# A nanobody against a CinA C-terminal domain-containing protein

The starting design was a nanobody modelled against a helical surface and an adjoining strand of its target, a CinA C-terminal domain-containing protein from Bacteroidota.

Target sequence: MKNYEHIGYCRNDWEKIAAIMIKRKETIAVAESVTAGLLQFCLSLTTNASKFFQGGITAFNLGQKARHLLVEPIQAETDNCVSEFTAAAMALEVCRMFSSQWGIGVTGYASPVPESRNAIFCYYAIVKNQCLIKKGKISFGKKIKDLLPQQYYTEAICTQLLRILHK

Starting nanobody: QVQLVETGGGLVQPGGSLRLSCTASGFTIRRYILTWYRQAPGKQRELVAVILGDDDKTNYTDSVRGRFTISRDNTKNMVYLQMNSLKPEDTAVYYCNVLHSGSWGQGTQVTVSS

Folding the sequences together gives this model.
């Protein structure tokens, strides 16, 4: 596709994020589970991405989150790695892994499952320099048309990050 | 330099209580994610409690839930761990830290024995 609008991707806000971070000489890395690399993909498409995007990791189960992102296994098992604490831990460690000032962690559900009582949502965290800047929960429901949960989460996180950067 | 110093450990009988304190210097603890860890002899260091930076939400490992309470005082730049209903298995060196920091202080020894 010549244009990513067919997959529900809006590029304009990611380009604004890129421009601001490049001007400030700041870098970002992302740790994903439920978004499955889509945050990394969106960041990679920006103009001059290599000047600010350090990289990312997708860790799709508890063992990989514990191994690579220092998520504590015993605590994470009780909520299936879906909590604000897990997202924050992922965001912190990805900063260290990729030597970035900013980190994003996201963990959640993209399909109805018994563990979530069939609810579809994620938790995310945005950190800067070891400080928790923002955390939240993004719920997905029938009112959201023409987007997969992963796309919706990625757009919502983009909006929050851009809002933080404009302050 | 960034420093976290733990105090308040000691010898206590089963069922007793202790309050651990952690004094931070070289930075302000506001917005940092703060933790208590412990390490028993011959075991790996384990997370005990965590407090988030902006809204002070807390979480605990299952073995201490309901008995231990993490808190902070941003104005005094201090972190606390209130430990109640102590058991022999709580015997360990306790460490305060910023989550995922690579640096550890000396810790404070807690010994629970009859």

CDR1 lay along the target strand at Cys131 and Leu132. CDR2 covered target Glu84, Phe85 and Lys135, while CDR3 rested on target Leu70, Ala89 and Leu92. Numbering runs sequentially along each chain and follows no antibody scheme.

All structures, and all verdicts on binding, were computed rather than measured. Each trial changed the best nanobody so far, called the parent.

## The binding loops

Trial 1 made L52Y+H100W. Binder Leu52 had sat among target Glu84, Phe85, Leu132 and Lys135, while binder His100 had touched target Leu70 and Ala89 and hydrogen-bonded to the Leu70 backbone. The prediction placed the pair far below the parent. No reliable pose emerged; either larger ring may have crowded its site.

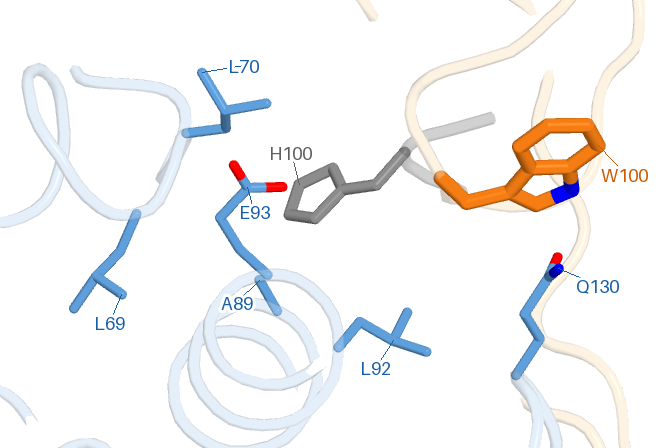
H100W overlaid on the parent's pose near target Leu70, Ala89 and Leu92, with the old side chain gray, the new one orange and target residues blue. Each close-up shows one of several predicted models, with close polar atoms joined by dashes; a bond that most other predictions lack is treated as absent in the text.

Trial 2 made R31L+L52M+D54E+H100K, again involving Leu52 and His100. Binder Arg31 had lain against target Cys131 and hydrogen-bonded to the Leu132 backbone, and binder Asp54 had grazed target Leu132 and Lys135. The variant was expected to lose much affinity. Its placement was uncertain, and no single change could be blamed.

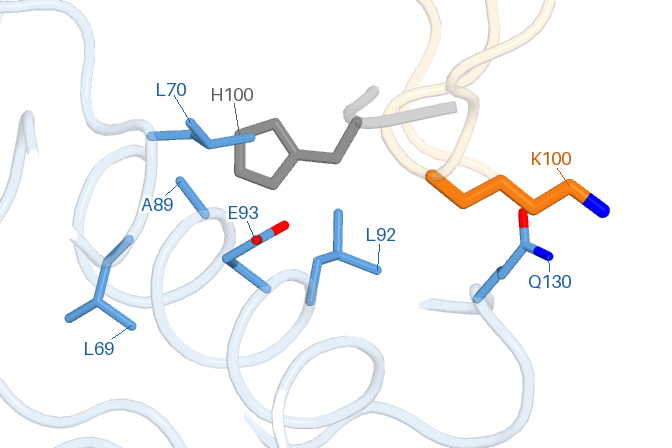
H100K overlaid on the parent's pose near target Leu70, Ala89 and Glu93.

Trial 3 combined Y32H+T58N+V98E+L99F. Binder Tyr32 had rested on target Gln130 and Cys131, and binder Leu99 on target Ala89 and Leu92. The binder's Thr58 and Val98 had only brushed target Phe85 and Gln130, respectively. The predicted call was sharply reduced binding, without a dependable pose. Extra bulk against the helix or the new charge might have contributed.

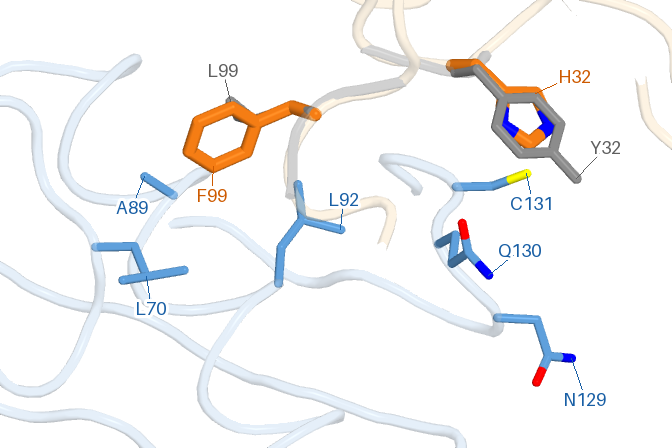
L99F+Y32H overlaid on the parent's pose near target Ala89, Leu92, Gln130 and Cys131.

Trial 4, Y32K+D54F+K57Y+H100L, revisited three positions and added binder Lys57, which had formed a salt bridge with target Glu84. Modelling put it well below the parent and left its position unresolved. Losing the salt bridge was one possible cost among several.

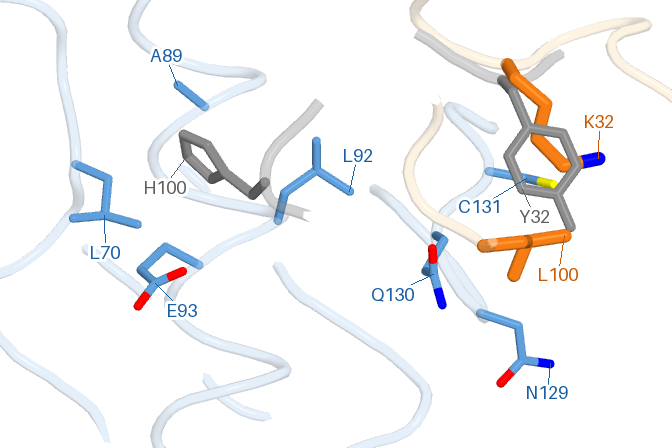
H100L+Y32K overlaid on the parent's pose near target Leu70, Ala89, Gln130 and Cys131.

Trial 5, R31P+Y32W+L52A+G53I, altered binder residues along the target strand, including Gly53, which had scarcely reached target Leu132. A large loss of affinity was predicted, and no clear pose formed. Proline lacks a backbone NH and may have disturbed pairing with the strand, although its effect was not isolated.

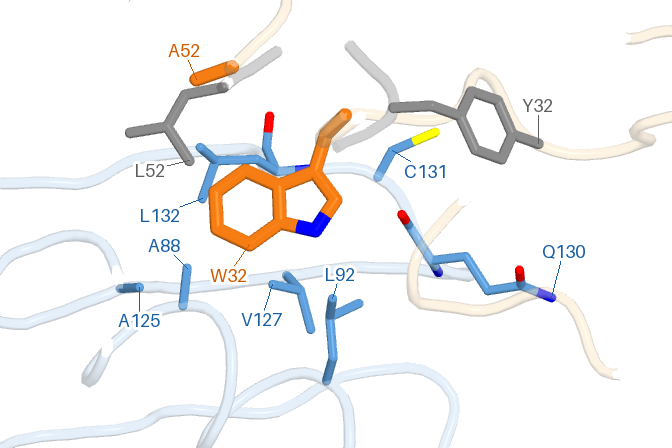
Y32W+L52A overlaid on the parent's pose near target Ala88, Gln130, Cys131 and Leu132.

## The margins of CDR2

Trial 6 tested T58Y alone, where the binder's threonine had only skimmed target Phe85. The computed verdict was much weaker binding. With no trustworthy pose, the contacts did not explain why so marginal a position mattered.

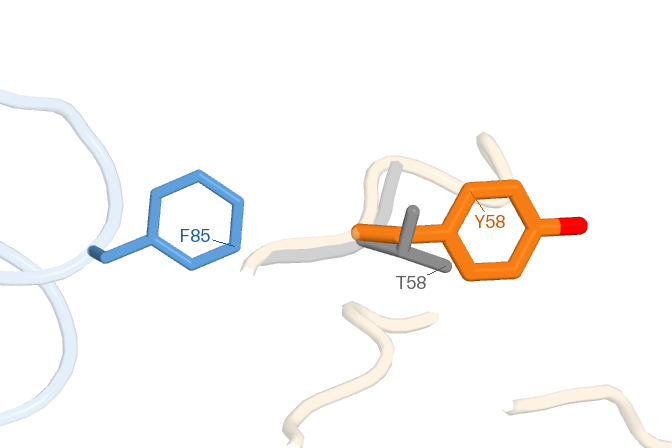
T58Y overlaid on the parent's pose beside target Phe85.

Trial 7 made Y32H+N59Q. Binder Tyr32 had covered target Gln130 and Cys131, while binder Asn59 had touched target Phe85 and hydrogen-bonded to Gln75. The calculation ranked the pair far beneath the parent and settled on no pose. Either the smaller ring or the longer amide might have spoiled the fit.

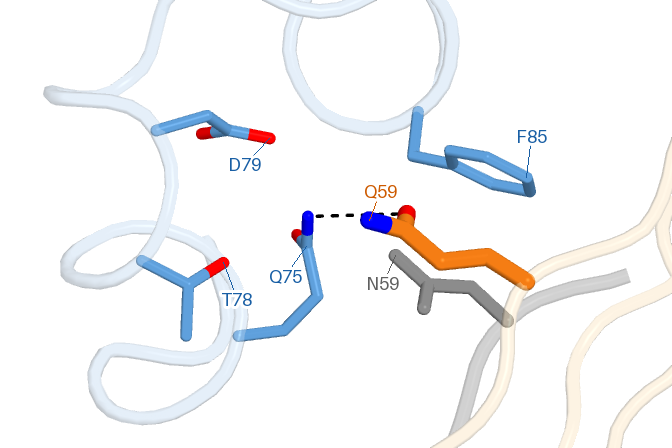
N59Q with target Gln75, Thr78, Asp79 and Phe85.

Trial 8 made G53Y, at the binder glycine just within reach of target Leu132. The variant was predicted to lose much of its affinity and could not be placed reliably. The loop may have needed glycine's small size or backbone freedom.

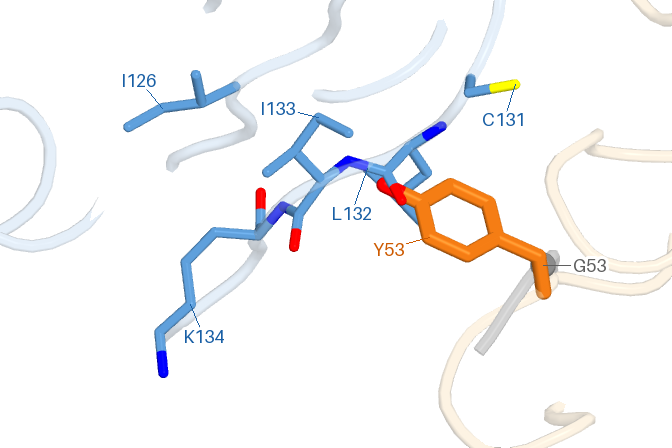
G53Y overlaid on the parent's pose near target Cys131, Leu132, Ile133 and Lys134.

## Along the target strand

Trial 9 made R31T, where the binder's arginine had met target Cys131 and the Leu132 backbone. The predicted call was greatly reduced binding. No convincing pose remained to show why, though branching close to the backbone may have fitted poorly here.

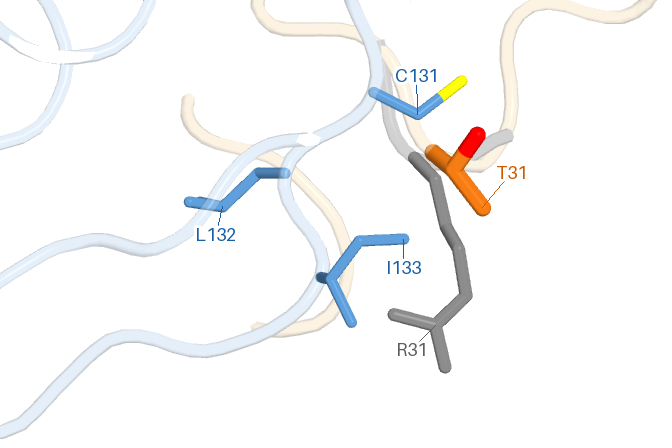
R31T overlaid on the parent's pose beside target Cys131, Leu132 and Ile133.

Trial 10, R31L+Y32R, replaced the two binder residues spanning target Gln130, Cys131 and Leu132. The prediction placed it above the parent, and both changes were carried forward. Binder Leu31 kept the contact with Cys131 and the backbone-to-backbone hydrogen bond to Leu132, though Arg31's additional bond was lost. Binder Arg32 preserved tyrosine's packing and added a hydrogen bond to Gln130, and binder Lys57 now touched target Phe85. The new bond plausibly helped, but neither change was tested alone.

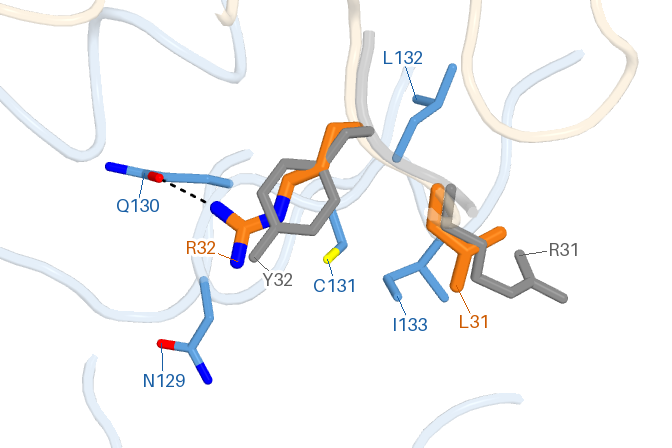
R31L+Y32R with target Gln130, Cys131 and Leu132.

Trial 11 made L31I+L52I+G53Y+D54I. All four binder positions had bordered target Leu132, and in this parent Asp54 formed a salt bridge with target Lys135. Affinity was expected to fall steeply, and the pose was indeterminate. G53Y had already been costly alone, and removing the charge pair may have added to the harm.

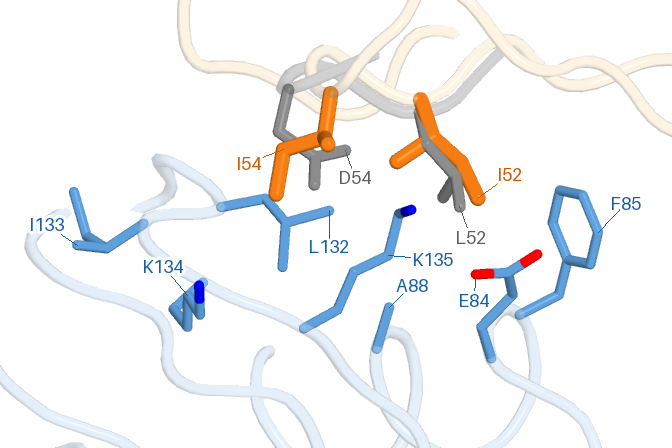
L52I+D54I overlaid on the parent's pose near target Glu84, Phe85, Leu132 and Lys135.

Trial 12 made R32L, replacing the binder arginine that lay on target Cys131 and hydrogen-bonded to Gln130. The computed verdict was far weaker binding, with no secure pose. Leucine probably lacked the reach and polar tip that both arginine and tyrosine had offered.

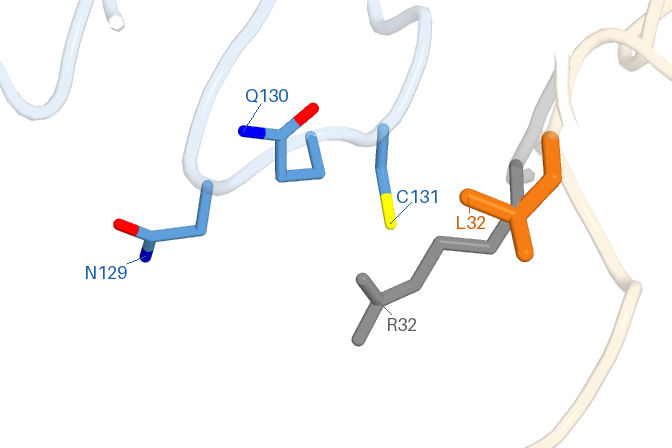
R32L with target Asn129, Gln130 and Cys131.

## The helical face

Trial 13 made K57S+H100K. Binder Lys57 had paired with target Glu84 and touched Phe85. Binder His100, in this parent, had hydrogen-bonded to target Glu93 as well as the Leu70 backbone. Modelling placed the variant far below the parent, without a firm pose. Serine could not have kept the salt bridge, a plausible but unisolated cause.

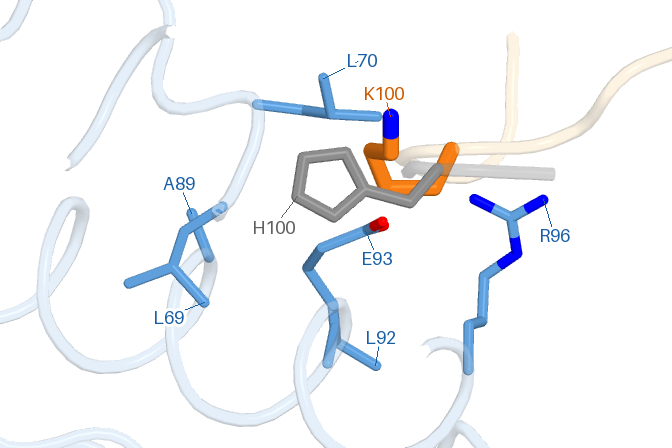
H100K with target Leu70, Ala89, Glu93 and Arg96.

Trial 14 made L31F+I33L+L52M+L99W. Besides Leu31 and Leu52, it changed binder Ile33, which had touched target Ala88 and Leu132, and binder Leu99, which had touched target Ala89 and Leu92. The variant was predicted to lose much affinity, and its placement was unclear. All four positions stayed hydrophobic, suggesting that shape mattered too.

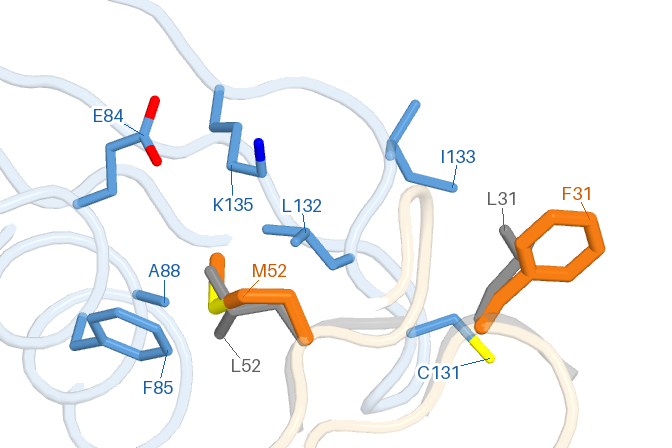
L52M+L31F with target Glu84, Phe85, Cys131 and Leu132.

Trial 15 tested N59Y, where the binder's asparagine now touched only target Phe85. The predicted call was enhanced binding, and the variant became the parent. Tyr59 lay against target Ser83 and Phe85 and hydrogen-bonded to the backbone of Glu84 and Phe85. Binder Leu47 and Leu99 also reached Phe85, while binder Lys57 stopped packing against Glu84 and Phe85 and no longer sat near the like charge of target Lys135. Tyrosine probably helped by offering a ring for packing and a hydroxyl that could reach the backbone.

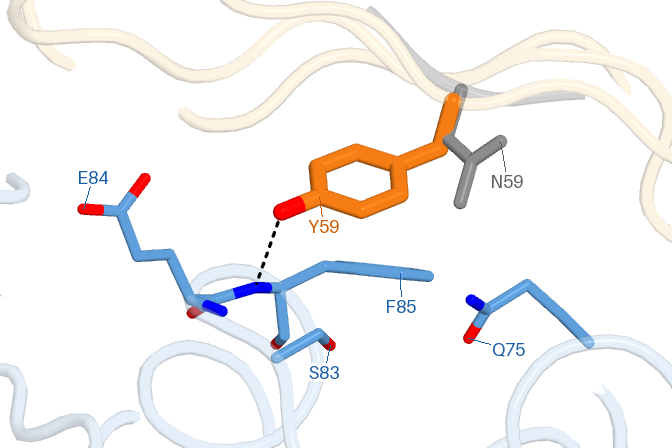
N59Y with target Gln75, Ser83, Glu84 and Phe85.

Trial 16 made L31S+L52F+Y59N+H100G. Binder Leu31 had adjoined the target strand, Leu52 had touched target Glu84, Phe85 and Lys135, Tyr59 had held the contacts just described, and His100 had met target Leu70 and Ala89. The calculation ranked the variant above the parent, and all four changes were kept.

Binder Ser31 retained the strand contacts, and Phe52 added target Leu132 to leucine's partners. The restored Asn59 made no stable contact, and Gly100 only grazed target Leu92 and Gln130. Binder Thr35, Gln44 and Asp54 gained target Phe85, Ile74 and Lys134, respectively, while binder Ile33 and Leu47 lost target Ala88 and Glu72. Phenylalanine may have filled the space between helix and strand while glycine let the nanobody resettle, but their contributions could not be separated.

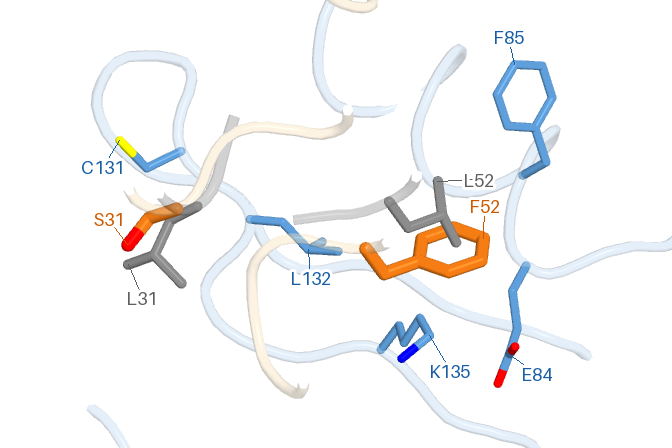
L52F+L31S with target Glu84, Phe85, Cys131, Leu132 and Lys135.

## The whole interface

Trial 16 gave the best design, which differed from the start by R31S+Y32R+L52F+H100G. It was predicted to bind far better than the starting nanobody, with a confidently modelled interface.

Final nanobody: QVQLVETGGGLVQPGGSLRLSCTASGFTIRSRILTWYRQAPGKQRELVAVIFGDDDKTNYTDSVRGRFTISRDNTKNMVYLQMNSLKPEDTAVYYCNVLGSGSWGQGTQVTVSS

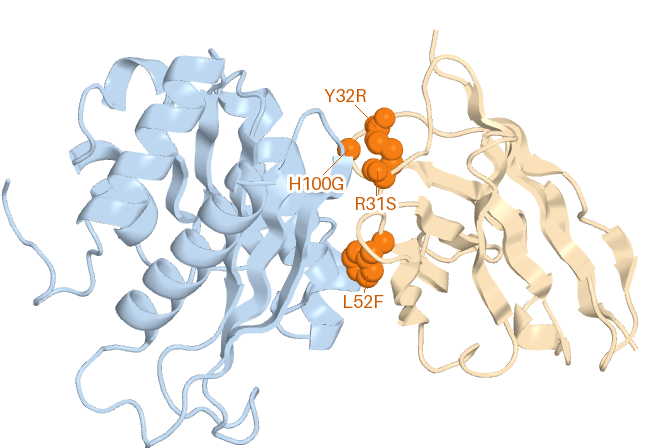
The final complex, with the target pale blue, the binder pale orange and side chains that differ from the start as orange spheres.

The predictions favored a hydrophobic centre. Binder Phe52 spanned target Phe85 and Leu132, supported by binder Ile33, Leu47 and Val50, while binder Leu99 lay along the helix from target Phe85 to Leu92. Around this centre they favored complementary polar groups: binder Arg32 for target Gln130, binder Asp54 and Asp55 for target Lys135, and binder Lys57 for target Glu84.

Binder position 31 held the strand through its backbone and accommodated arginine, leucine or serine. Tyrosine at 59 helped in one setting, but neither it nor His100 was needed in the final combination. The clearest changes to avoid, each predicted to be very costly alone, were threonine at 31, leucine at 32, and tyrosine at 53 or 58.